# Side-chain swaps in a nanobody designed against Cas2

The target was Cas2 from Actinomycetaceae, a CRISPR-associated endoribonuclease.

Target sequence: MALDAIIAYDIASNRRRTRIAALLEGWGFRIQESVFQLSVSQAELAEIQRQLQELIVESDDVIHIYRLCRSCANGIVVLGTAPTIHDRGLYLGVW

The site was a largely helical surface with a mix of charged and hydrophobic side chains. The binder was a 113-residue nanobody, numbered here sequentially along the chain, as is the target, rather than by an antibody convention.

Starting design: DVQLQASGGGSVQAGGSLRLSCVASQNILDLLSLGWYRQVPGSQRERVALIADSFIGYAGSVEGRFTISRDNAKNSIYLQMNNLKPEDSAVYYCRAVGDKSYWGQGTQVTVSS

The two are predicted to dock like this:
């Protein structure tokens, strides 16, 4: 059973930030510079959380994980018509 | 940098089997995750199978038919694909996540009815 999650991060190290982004790109889509949306099983989200915990330095970094119910996910509103970072990456070939 | 070499694609009739291989240029135990993705022209790559430490996950469309495995001594991962369907036709890519995301070159899988 899949659920939606929003993962937002503020990471002090460029190296750690790049690793976190690479991990999350395999599971979902970047929706903001440091925000991803995932559609994954509960078991998959648990593994993602475990890997994120291993990657951060707790005194320097913070990650927020928001689990969404289906009706909550269906209620997401996007304002603005600029391409997302995902779409921008496709056009520019850079992330 | 991690280099990935994928192989094992080909043509097979529906119901058949193929085994994909991917060899990494460094010790795969040092990587966060390893996996297989596929892409049909005009579509985004989709996750097929993934190993992260002891966790193994599959896309719902392939669960029960495909098996991902690894051989740490050979720095390799494999995708055993059984009971292939025309919908499985795609270019298959292996991926490794380490200090960043690394991709192998694709290997074509074509399943005819």
């Amino acid at each position: 059973m899949a659920l939606d999650a929003i993962i937002a991060y503020d990471i002090a190290s460029n190296r750690r930030r790049t690793r976190i982004a690479a991990l999350l790109e395999g599971w979902g889509f970047r929706i903001q510079e440091s925000v991803f949306q995932l559609s994954v099983s509960q078991a998959e989200l648990a593994e993602i959380q475990r890997q994120l915990q291993e990657l951060i330095v707790e005194s320097d970094d913070v990650i927020h994980i928001y689990r969404l119910c289906r009706s909550c996910a269906n209620g997401i509103v996007v304002l603005g018509t600029a391409p997302t970072i995902h779409d921008r990456g496709l056009y520019l070939g850079v992330w | 940098d991690v280099q990935l070499q994928a192989s094992g694609g080909g043509s097979v009739q529906a119901g058949g089997s193929l085994r994909l291989s991917c060899v990494a240029s460094q010790n795969i135990l040092d990587l966060l995750s390893l996996g297989w993705y596929r892409q049909v022209p005009g579509s985004q790559r989709e996750r097929v199978a993934l190993i992260a430490d002891s966790f193994i996950g599959y896309a719902g469309s392939v669960e029960g038919r495909f098996t991902i495995s690894r051989d740490n001594a050979k720095n390799s991962i494999y995708l055993q694909m059984n009971n292939l369907k025309p919908e499985d036709s795609a270019v298959y890519y292996c991926r490794a996540v380490g200090d960043k995301s690394y991709w192998g070159q694709g290997t074509q899988v074509t399943v005819s009815s």

Every complex described here was modelled, and every binding outcome is a prediction drawn from those models.

At the start, the nanobody's Arg47, Leu50 and Phe55 lay against the target's Trp27, and its Tyr37 and Arg47 hydrogen-bonded to the backbone of the target's Gly26. CDR3 sat by the target's Ala22, while Leu32 in CDR1 met the target's Gln51 and Leu55. Each variant carried one swap, made on the running best.

## K100R

For K100R, predicted binding to the target was about steady. Lys100, in the binder's CDR3, only grazed the target's Thr18 and Ala22, and arginine did the same. Trading one long, positive side chain for another probably mattered little at so peripheral a position. The starting design remained the running best.

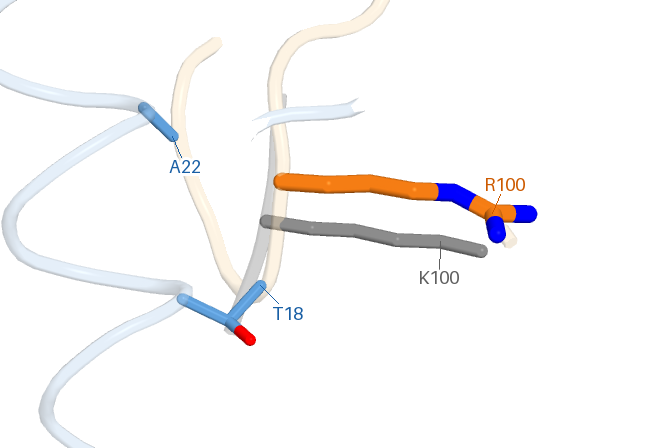
K100R beside the target's Thr18 and Ala22, with the old side chain in gray, the new one in orange and target residues in blue. Each close-up shows one of several predicted models, with close polar atoms joined by dashes; only those that persist from model to model count as bonds in the text.

## F55Y

The F55Y variant showed a predicted loss of affinity. Phe55, in the binder's CDR2, had rested against the target's Trp27, Ala43, Glu44 and Glu47. Tyrosine adds only a hydroxyl, yet the variant could not be placed on the target with confidence. The patch may not tolerate a polar group on the ring, though there were no reliable contacts to confirm this. Phenylalanine stayed.

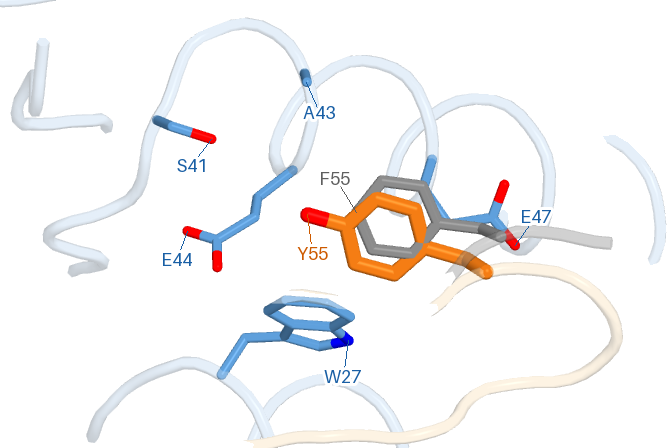
F55Y with the target's Trp27, Ser41, Ala43, Glu44 and Glu47.

## F55D

With F55D, the modelled result was a loss relative to the running best. This variant also lacked a reliable pose. Aspartate removed the binder's ring and would have put a negative charge near the target's Glu44 and Glu47. Together with the tyrosine result, this suggested that the position favors a nonpolar side chain, and Phe55 was retained.

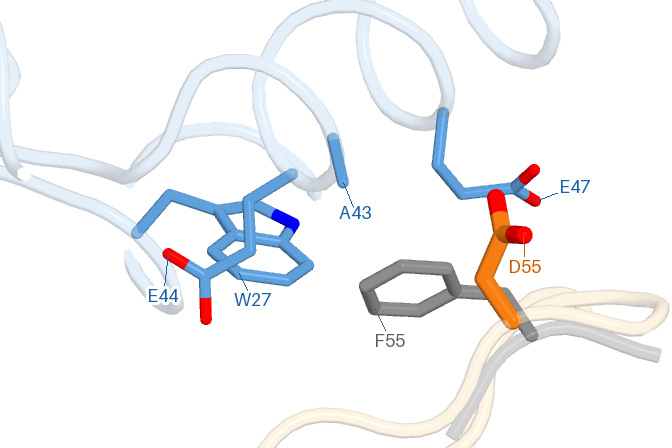
F55D laid onto the earlier design's pose, with the target's Trp27, Ala43, Glu44 and Glu47.

## G57S

G57S was predicted to stabilize the complex. The binder's Gly57, in CDR2, had made no lasting contact with the target. Serine packed against the target's Trp27 and Glu44 and hydrogen-bonded to Glu44, while the binder's Tyr37 gained packing on the target's Gly26. A small hydroxyl side chain seems well suited to filling a narrow gap beside a carboxylate. This variant became the running best.

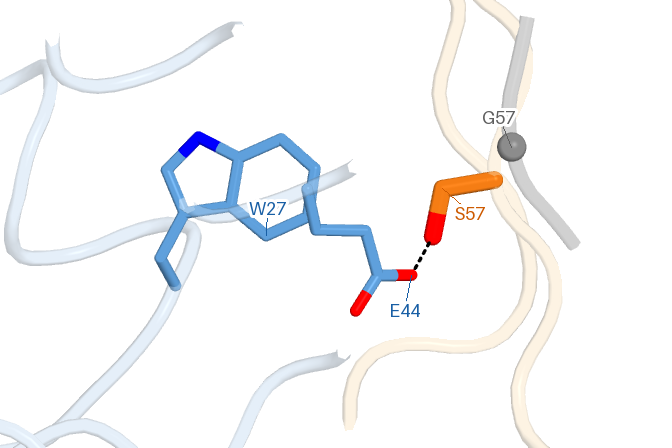
G57S with the target's Trp27 and Glu44.

## K100R with Ser57 in place

Modelled engagement of the target persisted essentially unchanged when K100R was made on this background. As before, lysine and arginine each just brushed the target's Thr18 and Ala22, so the guanidinium group found no new partner. Lys100 stayed.

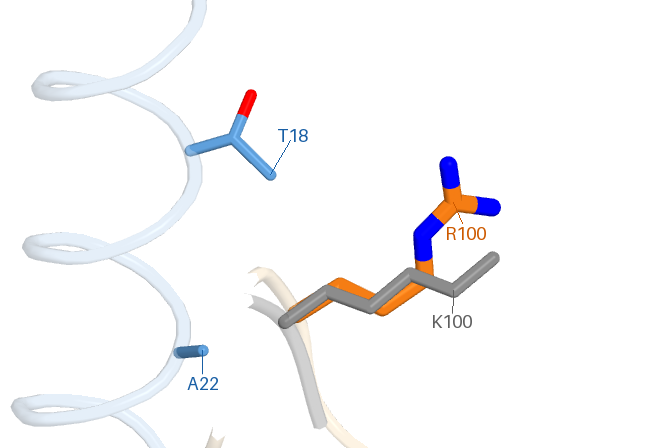
K100R with the target's Thr18 and Ala22.

## L50E

The L50E variant was predicted to bind far less strongly than the running best. Leu50, in the binder's CDR2, had packed against the target's Trp27, and with glutamate there was no trustworthy pose. The likely cost was twofold: a hydrophobic contact was given up, and a carboxylate would have had to shed water to lie against the indole ring. Leucine was kept.

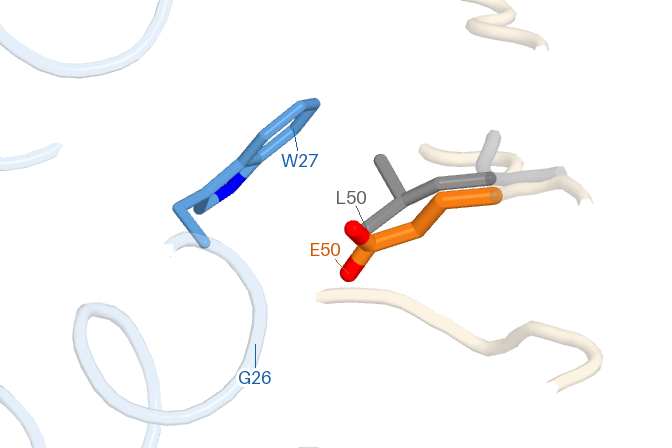
L50E with the target's Gly26 and Trp27.

## D99E

For D99E, computed binding was higher. Asp99, in the binder's CDR3, had made only glancing contact with the target's Thr18 and Arg19. Glutamate formed salt bridges with both Arg15 and Arg19 on the target. Since the charge was the same, the gain most plausibly came from reach, with one extra methylene bringing the carboxylate to the arginines. The swap joined G57S in the running best.

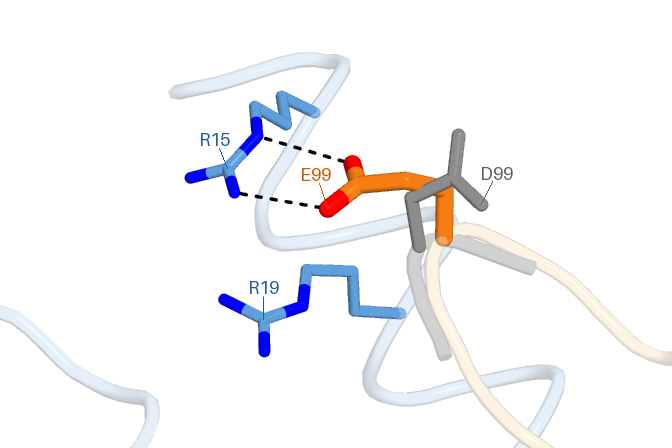
D99E with the target's Arg15 and Arg19.

## V97I

V97I gave a predicted loss of affinity. Valine and isoleucine at this CDR3 position both packed on the target's Ala22. Nearby, however, the binder's Arg95 gave up its hydrogen bond to the Ala22 backbone. It turned to the target's Glu25, gaining packing, a salt bridge and a hydrogen bond to that residue's backbone.

The contacts alone did not explain why this trade was unfavorable, although the extra methyl may have disturbed a close fit. Val97 stayed.

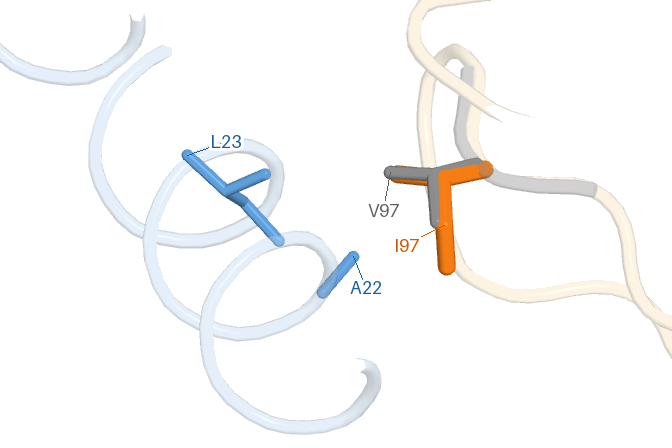
V97I with the target's Ala22 and Leu23.

## S57G with Glu99 in place

For S57G, the prediction was a large loss relative to the running best. Returning to glycine removed the serine's packing on the target's Trp27 and Glu44, along with its hydrogen bond to Glu44. The binder's Ala52 picked up packing on the target's Glu47, evidently too little to compensate. The reversal supported the earlier reading of Ser57, which was retained.

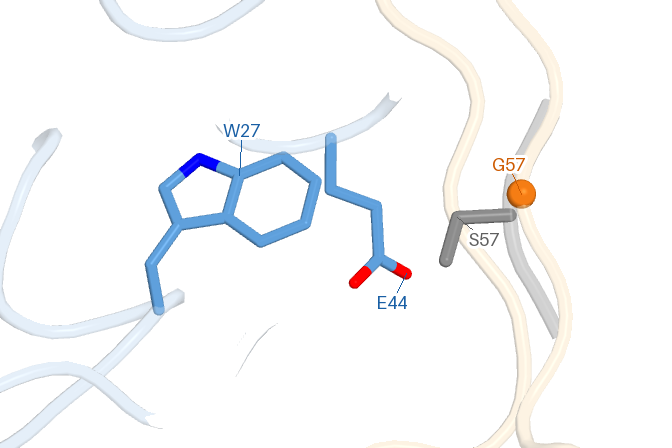
S57G with the target's Trp27 and Glu44.

## D53E

D53E left the predicted stability of the complex about unchanged. The binder's Asp53, in CDR2, had paired with the target's Arg50 in the starting design but by now scarcely touched it. Glutamate made that salt bridge, yet also came close to the target's Glu54. Attraction and repulsion may have cancelled, so lengthening an acid helped less here than at position 99. Asp53 stayed.

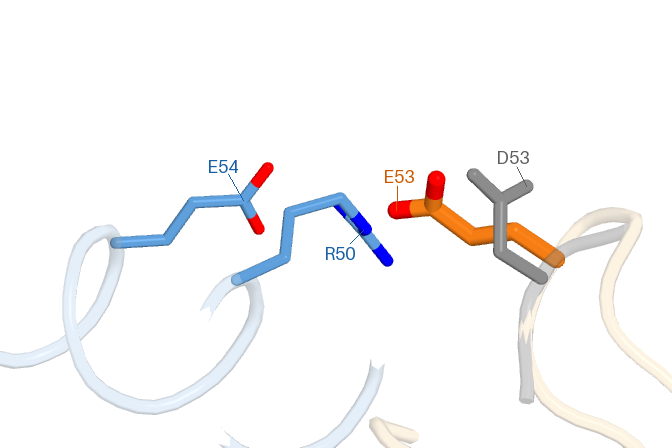
D53E with the target's Arg50 and Glu54.

## A52Y

With A52Y, modelled engagement of the target waned. Ala52, in the binder's CDR2, had only skimmed the target's Glu47 and Gln51. Tyrosine packed against the target's Leu23, Trp27 and Gln51 and hydrogen-bonded to Trp27 and the Leu23 backbone.

The costs appeared elsewhere. The binder's Leu32 lost its backbone hydrogen bond to the target's Gln51, though it gained packing on Arg19, and the binder's Glu99 lost its salt bridge to that arginine. The large ring seems to have made its contacts by unsettling other parts of the interface, and it was not kept.

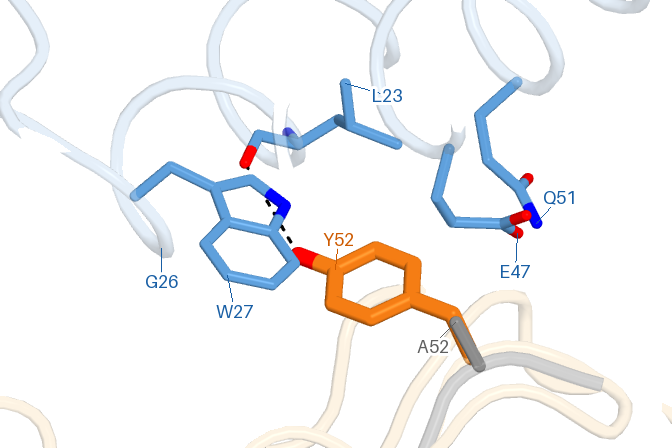
A52Y with the target's Leu23, Gly26, Trp27, Glu47 and Gln51.

## A52T

The A52T variant was predicted to bind more strongly than the running best. Where alanine had hardly reached the target's Glu47 and Gln51, threonine packed against both and hydrogen-bonded to Glu47. The binder's Ser54 also gained a hydrogen bond to the target's Arg50, although the binder's Asp53 now lay near the like charge of Glu47.

Threonine apparently offered a hydroxyl and enough bulk to close the gap, without the disruption seen with tyrosine. It was carried forward with Ser57 and Glu99.

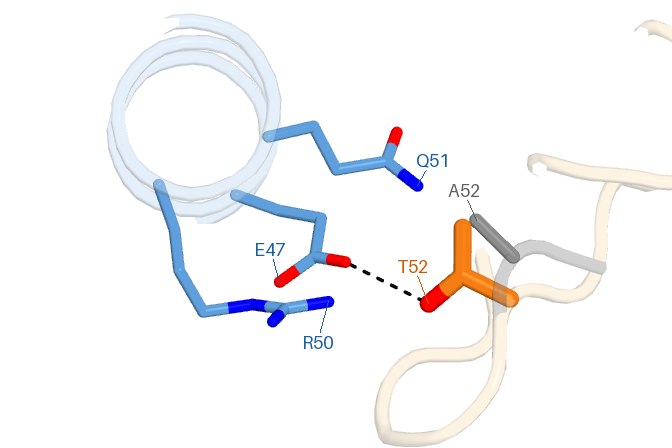
A52T with the target's Glu47, Arg50 and Gln51.

## D53G

For D53G, predicted binding was lower. In the running best, the binder's Asp53 formed a salt bridge with the target's Arg50 while sitting near its Glu47. Glycine removed both interactions, and the binder's Ser54 lost its hydrogen bond to Arg50. The binder's Leu32 gained packing on the target's Arg19.

The hold on Arg50 was apparently worth more than relief from the repulsion, and glycine may also have loosened the loop. Aspartate was kept.

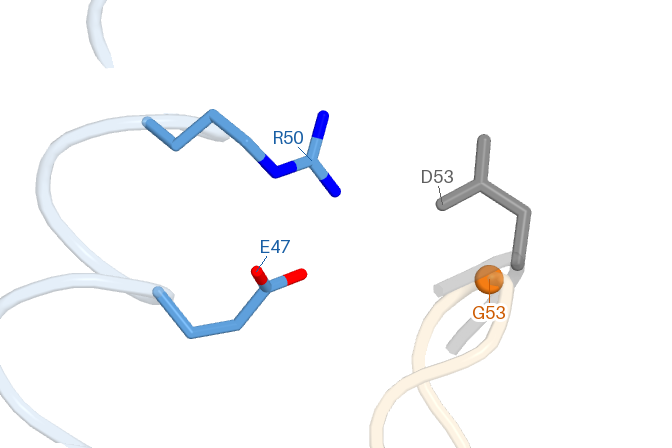
D53G with the target's Glu47 and Arg50.

## S57G with Thr52 and Glu99 in place

On this background, S57G produced a predicted loss of affinity. Glycine again made no steady contact where serine had engaged the target's Trp27 and Glu44. The binder's Thr52 also lost packing on the target's Gln51, and its framework Arg45 lost packing on the target's Trp95. The drop was smaller than in the earlier reversal, but Ser57 still mattered and stayed.

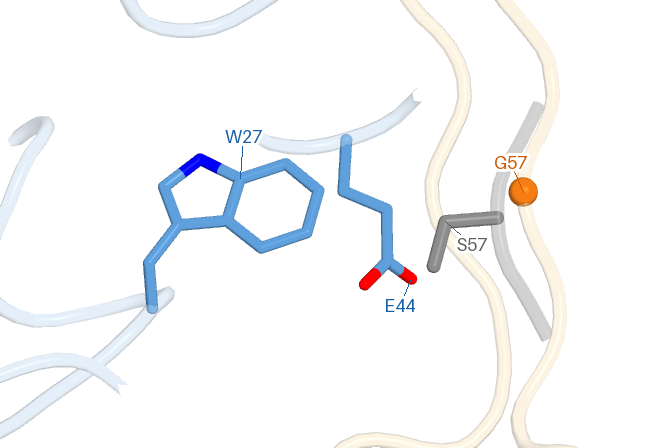
S57G with the target's Trp27 and Glu44.

## S57N

The modelled result for S57N was a large loss relative to the running best. Asparagine preserved the packing on the target's Trp27 and the hydrogen bond to Glu44, but not the packing on Glu44. Elsewhere, the binder's Arg47 lost its hydrogen bond to the Trp27 backbone, its Thr52 lost packing on the target's Glu47, and its Arg45 came away from the target's Trp95.

The larger amide probably nudged the two surfaces out of register, so keeping the local hydrogen bond was not enough. Serine remained.

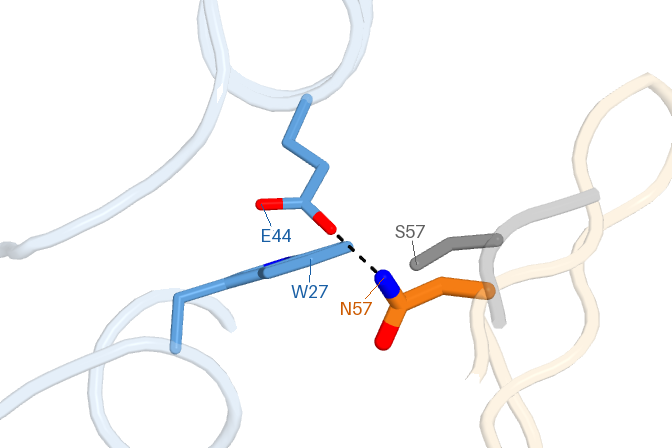
S57N with the target's Trp27 and Glu44.

## S57L

S57L was predicted to destabilize the complex greatly, and no dependable pose emerged. Leucine is bulkier than serine and cannot donate a side-chain hydrogen bond to the target's Glu44. Alongside the glycine and asparagine variants, this suggested a tight space beside the target's Trp27 that rewards a small polar group. The swap was dropped.

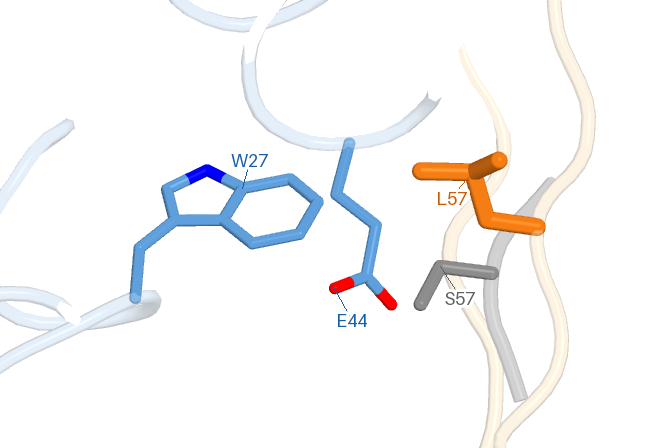
S57L with the target's Trp27 and Glu44.

## The overall best design

The best design carried A52T, G57S and D99E. It was predicted to bind far better than the starting nanobody, and its interface was modelled with confidence.

Final design: DVQLQASGGGSVQAGGSLRLSCVASQNILDLLSLGWYRQVPGSQRERVALITDSFISYAGSVEGRFTISRDNAKNSIYLQMNNLKPEDSAVYYCRAVGEKSYWGQGTQVTVSS

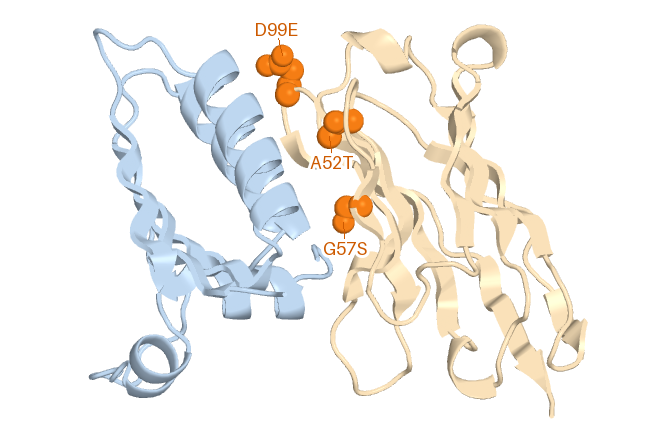
The whole final complex, with the target in pale blue, the binder in pale orange and the side chains that differ from the start as orange spheres.

## What this target wants from a binder

The predictions favor an interface built around the target's Trp27 and the helix bearing its Glu44 and Glu47. On the binder, that meant nonpolar side chains at Leu50 and Phe55, with small hydroxyl side chains at Thr52 and Ser57 to pack and hydrogen-bond against those glutamates. The binder's Tyr37 and Arg47 bonded to the target backbone here, and its Leu32 held the target's Gln51, though none of these binder positions was varied.

The models also favor acids that reach the target's arginines. The binder's position 99 did better with glutamate, which spanned Arg15 and Arg19, while position 53 accepted either acid opposite Arg50. Valine was preferred to isoleucine at position 97, and lysine and arginine were interchangeable at position 100.

The predictions argue against charge at binder positions 50 and 55, even an added hydroxyl at 55, a large ring at 52, glycine at 53 or 57, and side chains as large as asparagine or leucine at 57. The favored swaps were all small extensions that reached a nearby partner while leaving the surrounding contacts in place.